# Fitting a minibinder to a Bacteroidota threonine transporter

The site on this target, a threonine transporter from Bacteroidota (possibly one domain of it), posed a mixed chemical problem. Its helices and loops offered leucines and aromatic rings to be covered, alongside charged side chains and backbone groups that need polar partners once water is displaced.

Target sequence: MYNNIKLYNTPLEIGLRSLIILCHTKADLDIEKIMYFDFMCLNTYDMGGPESLHAPIPNRGVQLFSKKELIQKGLAIMLSKELIEFKPSSDKGFMYSSTEAGHLFLTYFQTNYYVKLVERSKWVLSNFENYTHIELKQFIDINLQKWGGEFTTTHNLELL

Starting 81-residue minibinder: MSEARKEAVAEALNRLLEEVRRNGPGRVTVEVEAEGVTATLIRVGEDEFTLRFGDIRRVVNVPESEIERAIYLFLARVLLQ

The predicted pose of the binder on its target:
């Protein structure tokens, strides 16, 4: 009859957010920058920006490390549909960029949720797209300190 | 899927969203059809909605606050088939 499907926190959802990020910058991005920007887009209030799109979750810093596999799978979906392209670099490793098909694909979405995703992505990119990996990590680490006593023990610090 | 069919599916799902907005939080059963694709939204509890999509036996149960995210993600899933 009917089967429930999983919509949330899937490779598809994360791939779509990565596509939105790549479509709003002219820079080529590696997976680590995509990972940082994706985290920042969901936690914009913690980053000093607009109200975060999702409710805050405990141990957000630990969640950052757990998403890399999902981001890899999401990027693979976007690549397979030619919505993004892969640009190898001898000096920078594997880089990604948007395609014209990716830009056109995003024009199908009209929900306020999508509009808010774009707004947060633009905010993050306008403030941080020129940061290095080290600068991004340092900024995120500083702001993660602000949200919890859950990192008040050496055991919790080891998880980071 | 052709571009014209993709546009029709997107239009159907966007109309579903507008019908939900217009009818408010009361008892809602909304059906939208374009190019043989239907979408329905059914209130099944106080804050629980079932989204059903076309002839595919697939449903999503969400609270009202998640309806737009669910429609966005389902449209993406359909467009990328």
């Amino acid at each position: 009859m009917y089967n429930n499907i999983k919509l949330y926190n899937t490779p598809l959802e994360i791939g779509l957010r990565s596509l939105i990020i790549l479509c709003h910058t002219k820079a080529d991005l590696d997976i680590e920058k995509i990972m940082y920007f994706d985290f920042m887009c969901l936690n914009t209030y913690d980053m000093g920006g607009p109200e975060s799109l999702h409710a805050p979750i405990p141990n957000r810093g630990v969640q950052l490390f757990s998403k890399k596999e999902l981001i890899q799978k999401g990027l693979a979906i976007m690549l397979s549909k030619e919505l993004i392209e892969f640009k190898p670099s001898s000096d920078k490793g594997f880089m990604y960029s948007s395609t014209e098909a990716g830009h056109l694909f995003l024009t199908y979405f009209q929900t306020n949720y999508y509009v808010k995703l774009v707004e947060r992505s633009k905010w993050v990119l306008s403030n941080f797209e020129n940061y290095t990996h080290i600068e991004l990590k340092q900024f995120i680490d500083i702001n993660l300190q602000k949200w919890g006593g859950e990192f008040t023990t050496t055991h919790n610090l080891e998880l980071l | 899927m052709s571009e014209a069919r993709k546009e029709a599916v997107a239009e159907a799902l966007n109309r579903l969203l507008e019908e939900v907005r217009r009818n408010g939080p009361g008892r809602v059963t909304v059906e939208v059809e374009a190019e043989g694709v239907t979408a329905t939204l059914i209130r099944v509890g106080e804050d629980e909605f079932t989204l059903r999509f076309g002839d595919i036996r697939r449903v999503v149960n969400v609270p009202e606050s998640e309806i737009e995210r669910a429609i966005y993600l389902f449209l993406a899933r359909v467009l990328l088939q």

All structures here were predicted, and every change in binding was computed from them rather than measured. Each trial applied a few swaps to the parent, meaning the best design so far. Swaps always refer to the binder, which met the target mainly through its two helices and its fourth strand.

## The rim around target Tyr108 and Thr111

Trial 1 combined E3V and L17F, both in helix 1, and was expected to leave binding about the same. The binder's Glu3 had hydrogen-bonded to target Tyr108, which valine only grazed. Leu17 had rested against target Thr111, whereas phenylalanine found no lasting partner. Neither original contact seemed essential, and the starting design remained the parent.

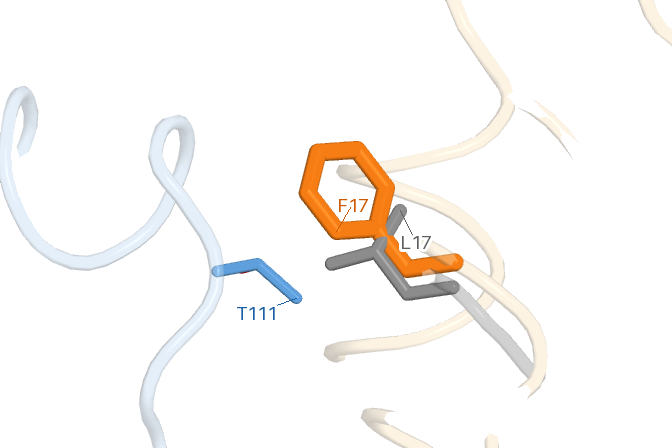
L17F beside target Thr111, with the old side chain in gray, the new one in orange and the target in blue. In every panel, a dashed line is a polar contact in that particular model; the text goes by what most predictions agree on, which may be fewer bonds.

In trial 2, E7R in helix 1 and E68N in helix 2 were together expected to help. Arginine kept the contact with target Tyr108 and added a hydrogen bond to Thr107. Asparagine bonded to the target backbone at Asn112, as glutamate had, and also at Tyr113. The binder's Asn14 gained bonds to the target backbone, although its Leu17, Arg52 and Arg57 lost contacts. Better polar pairing may explain the gain, and both swaps entered the parent.

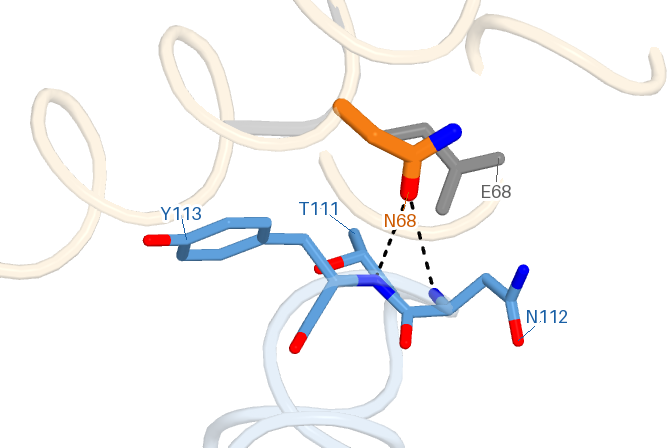
E68N with target Thr111, Asn112 and Tyr113.

## Helix 2 and the target's nonpolar face

Trial 3 paired E66Q with R77A and was expected to hurt, though with some doubt. Binder position 66 bonded to target Tyr8 through its backbone, so glutamine preserved that link. Arg77 had lain against target Leu12, which alanine hardly reached, and the binder's Asn14 traded its bonds to the target backbone for one to the Gln110 side chain. The cause remained unclear, and neither swap was kept.

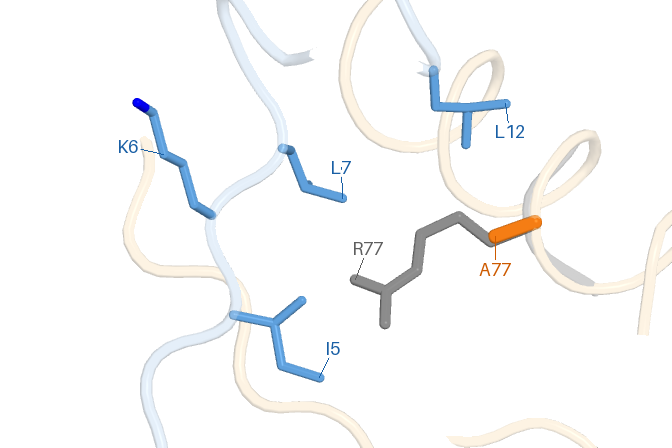
R77A near target Ile5, Leu7 and Leu12.

K6R and L80F, the swaps of trial 4, were expected to hurt badly. In helix 1, arginine leaned on target Tyr108 just as lysine had. Leu80, near the end of helix 2, had touched target Lys81 and Phe105 and made a backbone hydrogen bond to Lys81. Phenylalanine also reached target Leu12, Ile77, Met78 and Leu83, but that bond disappeared, as did others along the helix. The ring may have displaced the helix, so touching more residues need not mean fitting better. The parent stood.

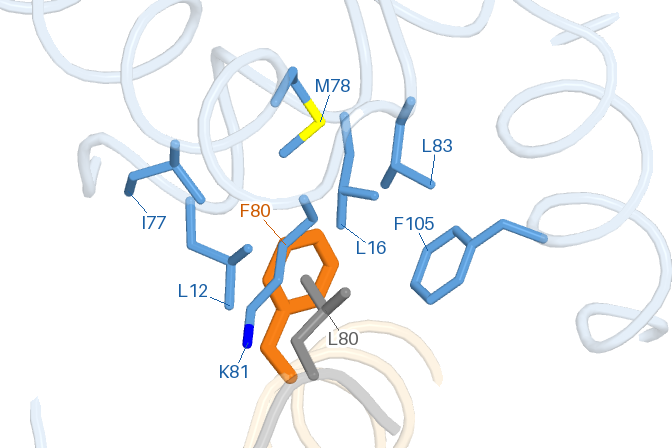
L80F among target Leu12, Met78, Lys81, Leu83 and Phe105.

Trial 5 introduced Y72F, L75W and R77M, a set that was expected to hurt. Without its hydroxyl, the ring at binder position 72 still met target Leu16, Phe109, Tyr113 and Tyr114, but no longer Leu117. Tryptophan lost the contact that Leu75 had made with target Phe109, while methionine took over arginine's contact with target Leu12. Poorer coverage of the nonpolar face was a plausible cause, though no single swap could be blamed. All three were dropped.

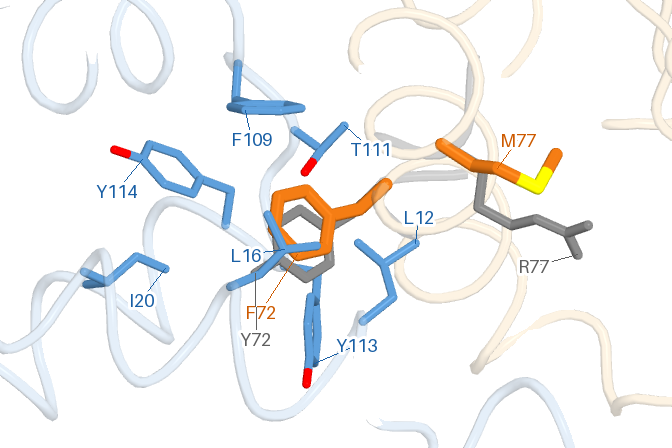
Y72F and R77M with target Leu12, Leu16, Phe109, Tyr113 and Tyr114.

With R7K and A76L, trial 6 was expected to hurt greatly. Lysine lost arginine's hydrogen bond to target Thr107 and only brushed Tyr108. The binder's Ala76 had tucked its methyl group against target Leu16 and Phe109, and leucine extended to Leu12 and Phe105 as well. Meanwhile, the binder's Glu66 lost its backbone bond to target Tyr8. Extra bulk in a snug space may have levered helix 2 out of position, although the two swaps were not separated. The parent was retained.

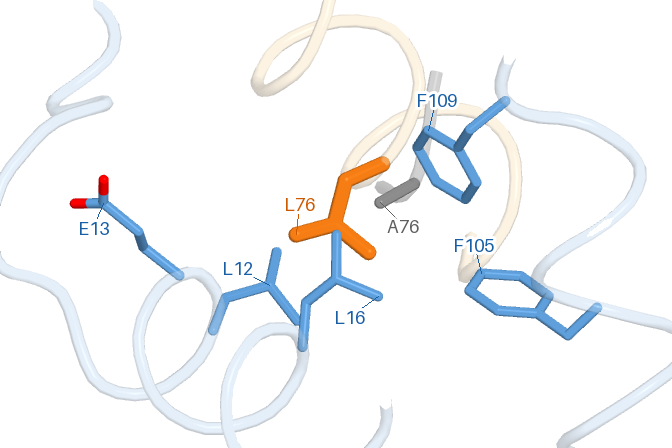
A76L facing target Leu12, Leu16, Phe105 and Phe109.

## The flanks of helix 2

Trial 7 brought together L17A, N68E and R77A and was expected to help. Alanine at binder position 17 met target Thr111, which the parent's leucine no longer held. The restored Glu68 kept the bond to the target backbone at Asn112 but gave up the one at Tyr113, and Ala77 scarcely reached target Leu12. The binder's Arg58 and Val62 gained contacts with target Ile5 and Tyr8, respectively. Smaller side chains may have let the binder settle better, but R77A had also appeared in trial 3, so it could not be credited alone. All three swaps were carried into the new parent.

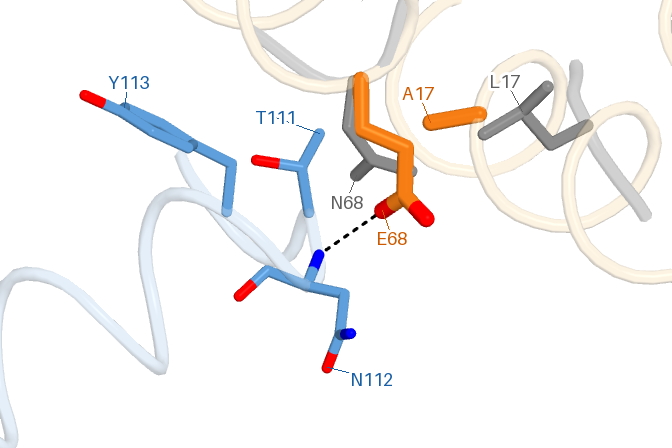
N68E and L17A beside target Thr111, Asn112 and Tyr113.

Little change in binding was expected from R7L, V59S and L73K in trial 8. Leucine kept the contact with target Tyr108 but could not bond to Thr107. In strand 4, serine lost Val59's backbone pairing with target Asn3. Leu73 had touched target Leu7, Tyr8 and Glu13, whereas lysine met only Glu13. Its positive charge near that acid may have offset the losses. The parent stayed as it was.

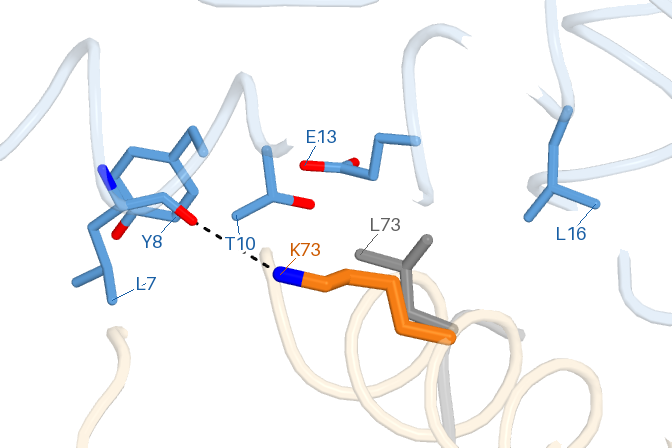
L73K near target Leu7, Tyr8 and Glu13.

## The target's amino-terminal segment and Glu13

Trial 9 reversed two charges in helix 2, through E66R and R69E, and was expected neither to help nor to hurt. The backbone bond from binder position 66 to target Tyr8 survived. Glu69 still lay against target Tyr8 and Tyr113, but it replaced arginine's salt bridge to target Glu13 with a meeting of like charges. The binder's Arg7 also lost its contacts. The salt bridge apparently contributed little, as is common where water screens charges. Neither swap was adopted.

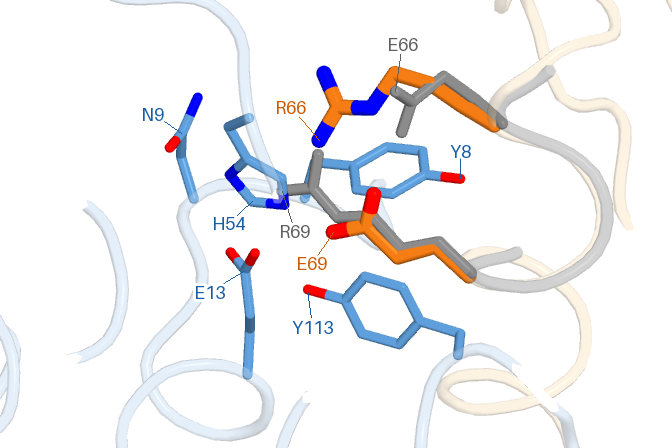
R69E and E66R with target Tyr8, Glu13 and Tyr113.

In trial 10, R7Q, V59T and E64K were expected to make no real difference. Glutamine stayed against target Tyr108 without bonding to Thr107. Threonine, though branched like valine, lost the backbone pairing with target Asn3, and binder position 64 in helix 2 had no regular partner with either charge. As in trial 8, those hydrogen bonds seemed dispensable, and the parent was unchanged.

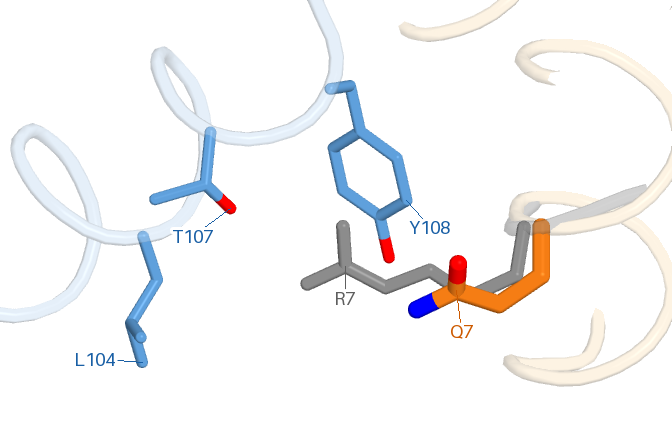
R7Q beside target Leu104, Thr107 and Tyr108.

R58L and R69Y, in trial 11, left expected binding level with the parent's. Leucine in strand 4 touched target Ile5, as arginine had. Tyr69 lay against target Tyr8, Glu13 and Tyr113 and replaced the salt bridge with a hydrogen bond to Glu13. Elsewhere, the binder's Glu68 gained contacts while Arg7 and Glu66 lost theirs, so the effects may have cancelled. The swaps were set aside.

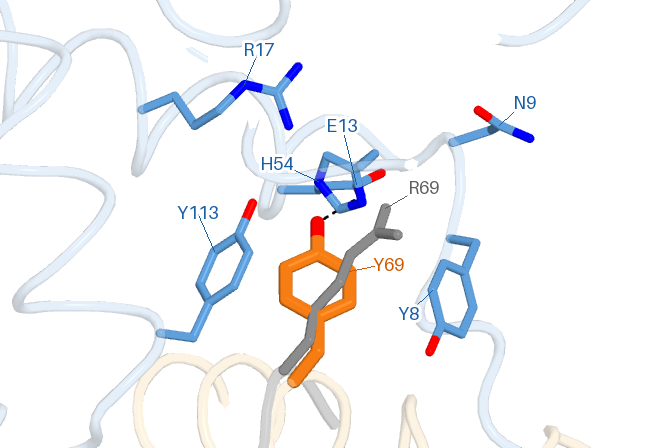
R69Y among target Tyr8, Glu13, His54 and Tyr113.

Trial 12 tested R69F with A77F and was expected to be neutral. Phe69 could form no salt bridge, but it spread across target Leu7, Tyr8, Glu13, His54 and Tyr113. Despite its size, Phe77 only skimmed target Leu12, as alanine had. Every side chain tried at binder position 69 had met target Tyr8 and Tyr113, which may explain that position's tolerance. The parent was kept.

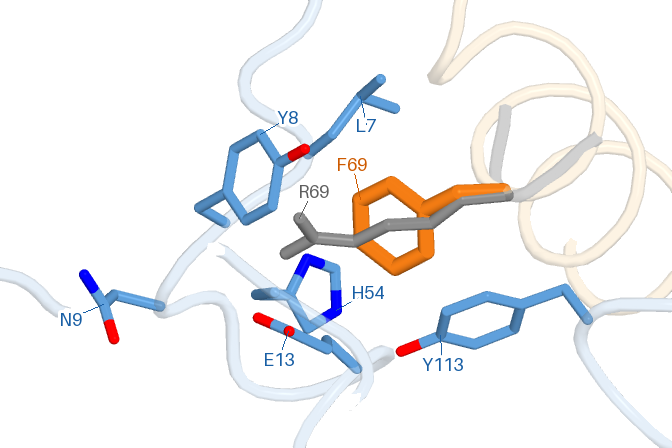
R69F with target Leu7, Tyr8, Glu13, His54 and Tyr113.

For trial 13, R7Q and L73N were expected to leave binding much as it was. Glutamine again retained target Tyr108 and lost the bond to Thr107. Asn73 gave up leucine's contact with target Tyr8 but hydrogen-bonded to Glu13 and the backbone of Leu7. Polar bonds may have compensated for nonpolar contact on this mixed patch. Neither swap went forward.

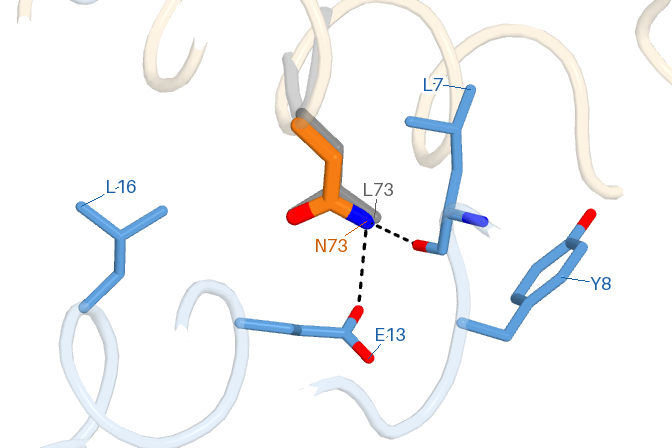
L73N near target Leu7, Tyr8, Glu13 and Leu16.

Neither help nor harm was expected from trial 14, which combined R58V and L73M. The short valine only grazed target Asn3 and Ile5, where arginine had rested on Ile5. Methionine stayed beside target Glu13 but exchanged Leu7 and Tyr8 for Leu12 and Leu16, apparently an even trade of greasy neighbours. The parent remained in place.

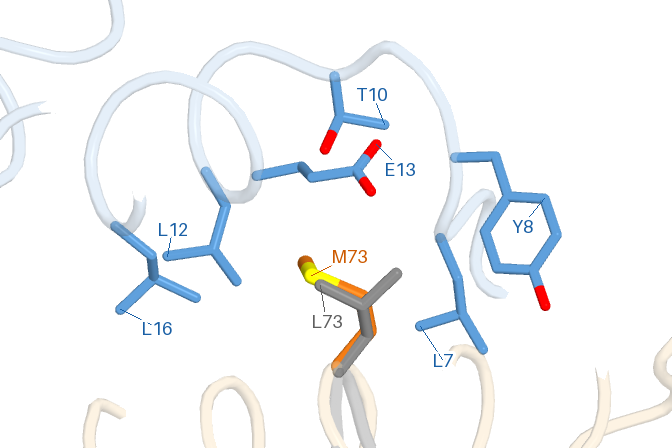
L73M with target Leu7, Tyr8, Leu12, Glu13 and Leu16.

## Around the binder's sheet and loops

Trial 15 made P25S in a loop, R52E in strand 3 and V78I in helix 2, with no appreciable effect expected. None of these positions held a consistent contact with the target before or after. The binder's Arg7 lost its bond to target Thr107, for reasons the contacts did not explain. The swaps were not kept.

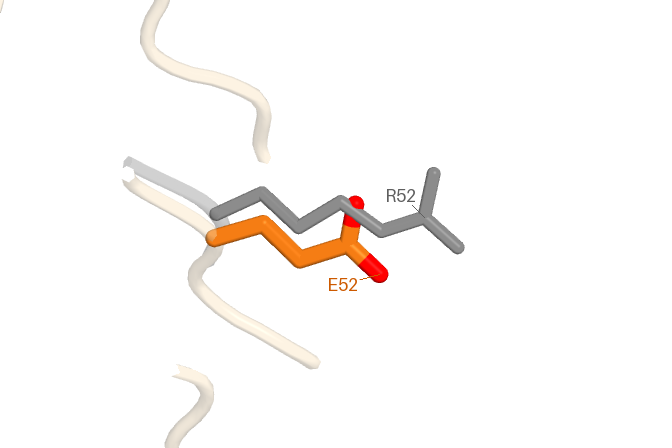
R52E, with no target residue close enough to be drawn.

## The whole interface

The best design overall came from trial 7. It differed from the start by E7R, L17A and R77A, since position 68 had returned to glutamate, and it was predicted to bind far better.

Final sequence: MSEARKRAVAEALNRLAEEVRRNGPGRVTVEVEAEGVTATLIRVGEDEFTLRFGDIRRVVNVPESEIERAIYLFLAAVLLQ

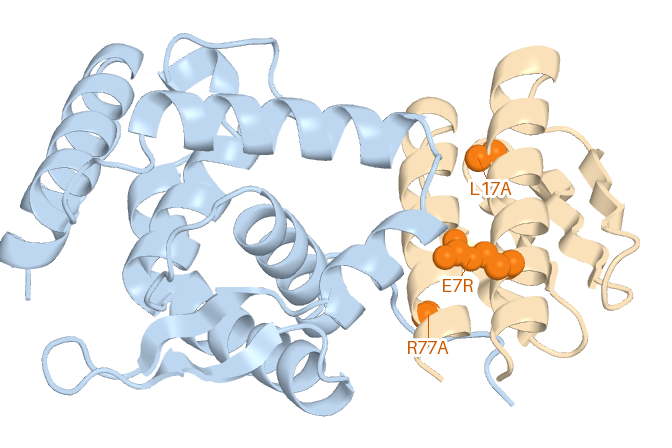
The final complex, with the target in pale blue, the binder in pale orange and the side chains changed by E7R, L17A and R77A as orange spheres.

The predictions favored a binder whose helix 2 fitted closely over target Leu16, Phe105 and Phe109, with an aromatic Tyr72, a small Ala76 and medium-sized aliphatic side chains at Leu75, Leu79 and Leu80. Helix 1 covered target Tyr108, while its polar Asn14 bonded to the adjoining target backbone. Arg7, Ala17 and Ala77 were favored as a set, though position 7 also accepted leucine or glutamine. Binder positions 58, 59, 66, 69 and 73 tolerated varied chemistry, and a salt bridge to target Glu13 appeared optional. The main thing to avoid was extra bulk at binder positions 76 and 80, and possibly 75, although each of those enlargements was tested only alongside other swaps.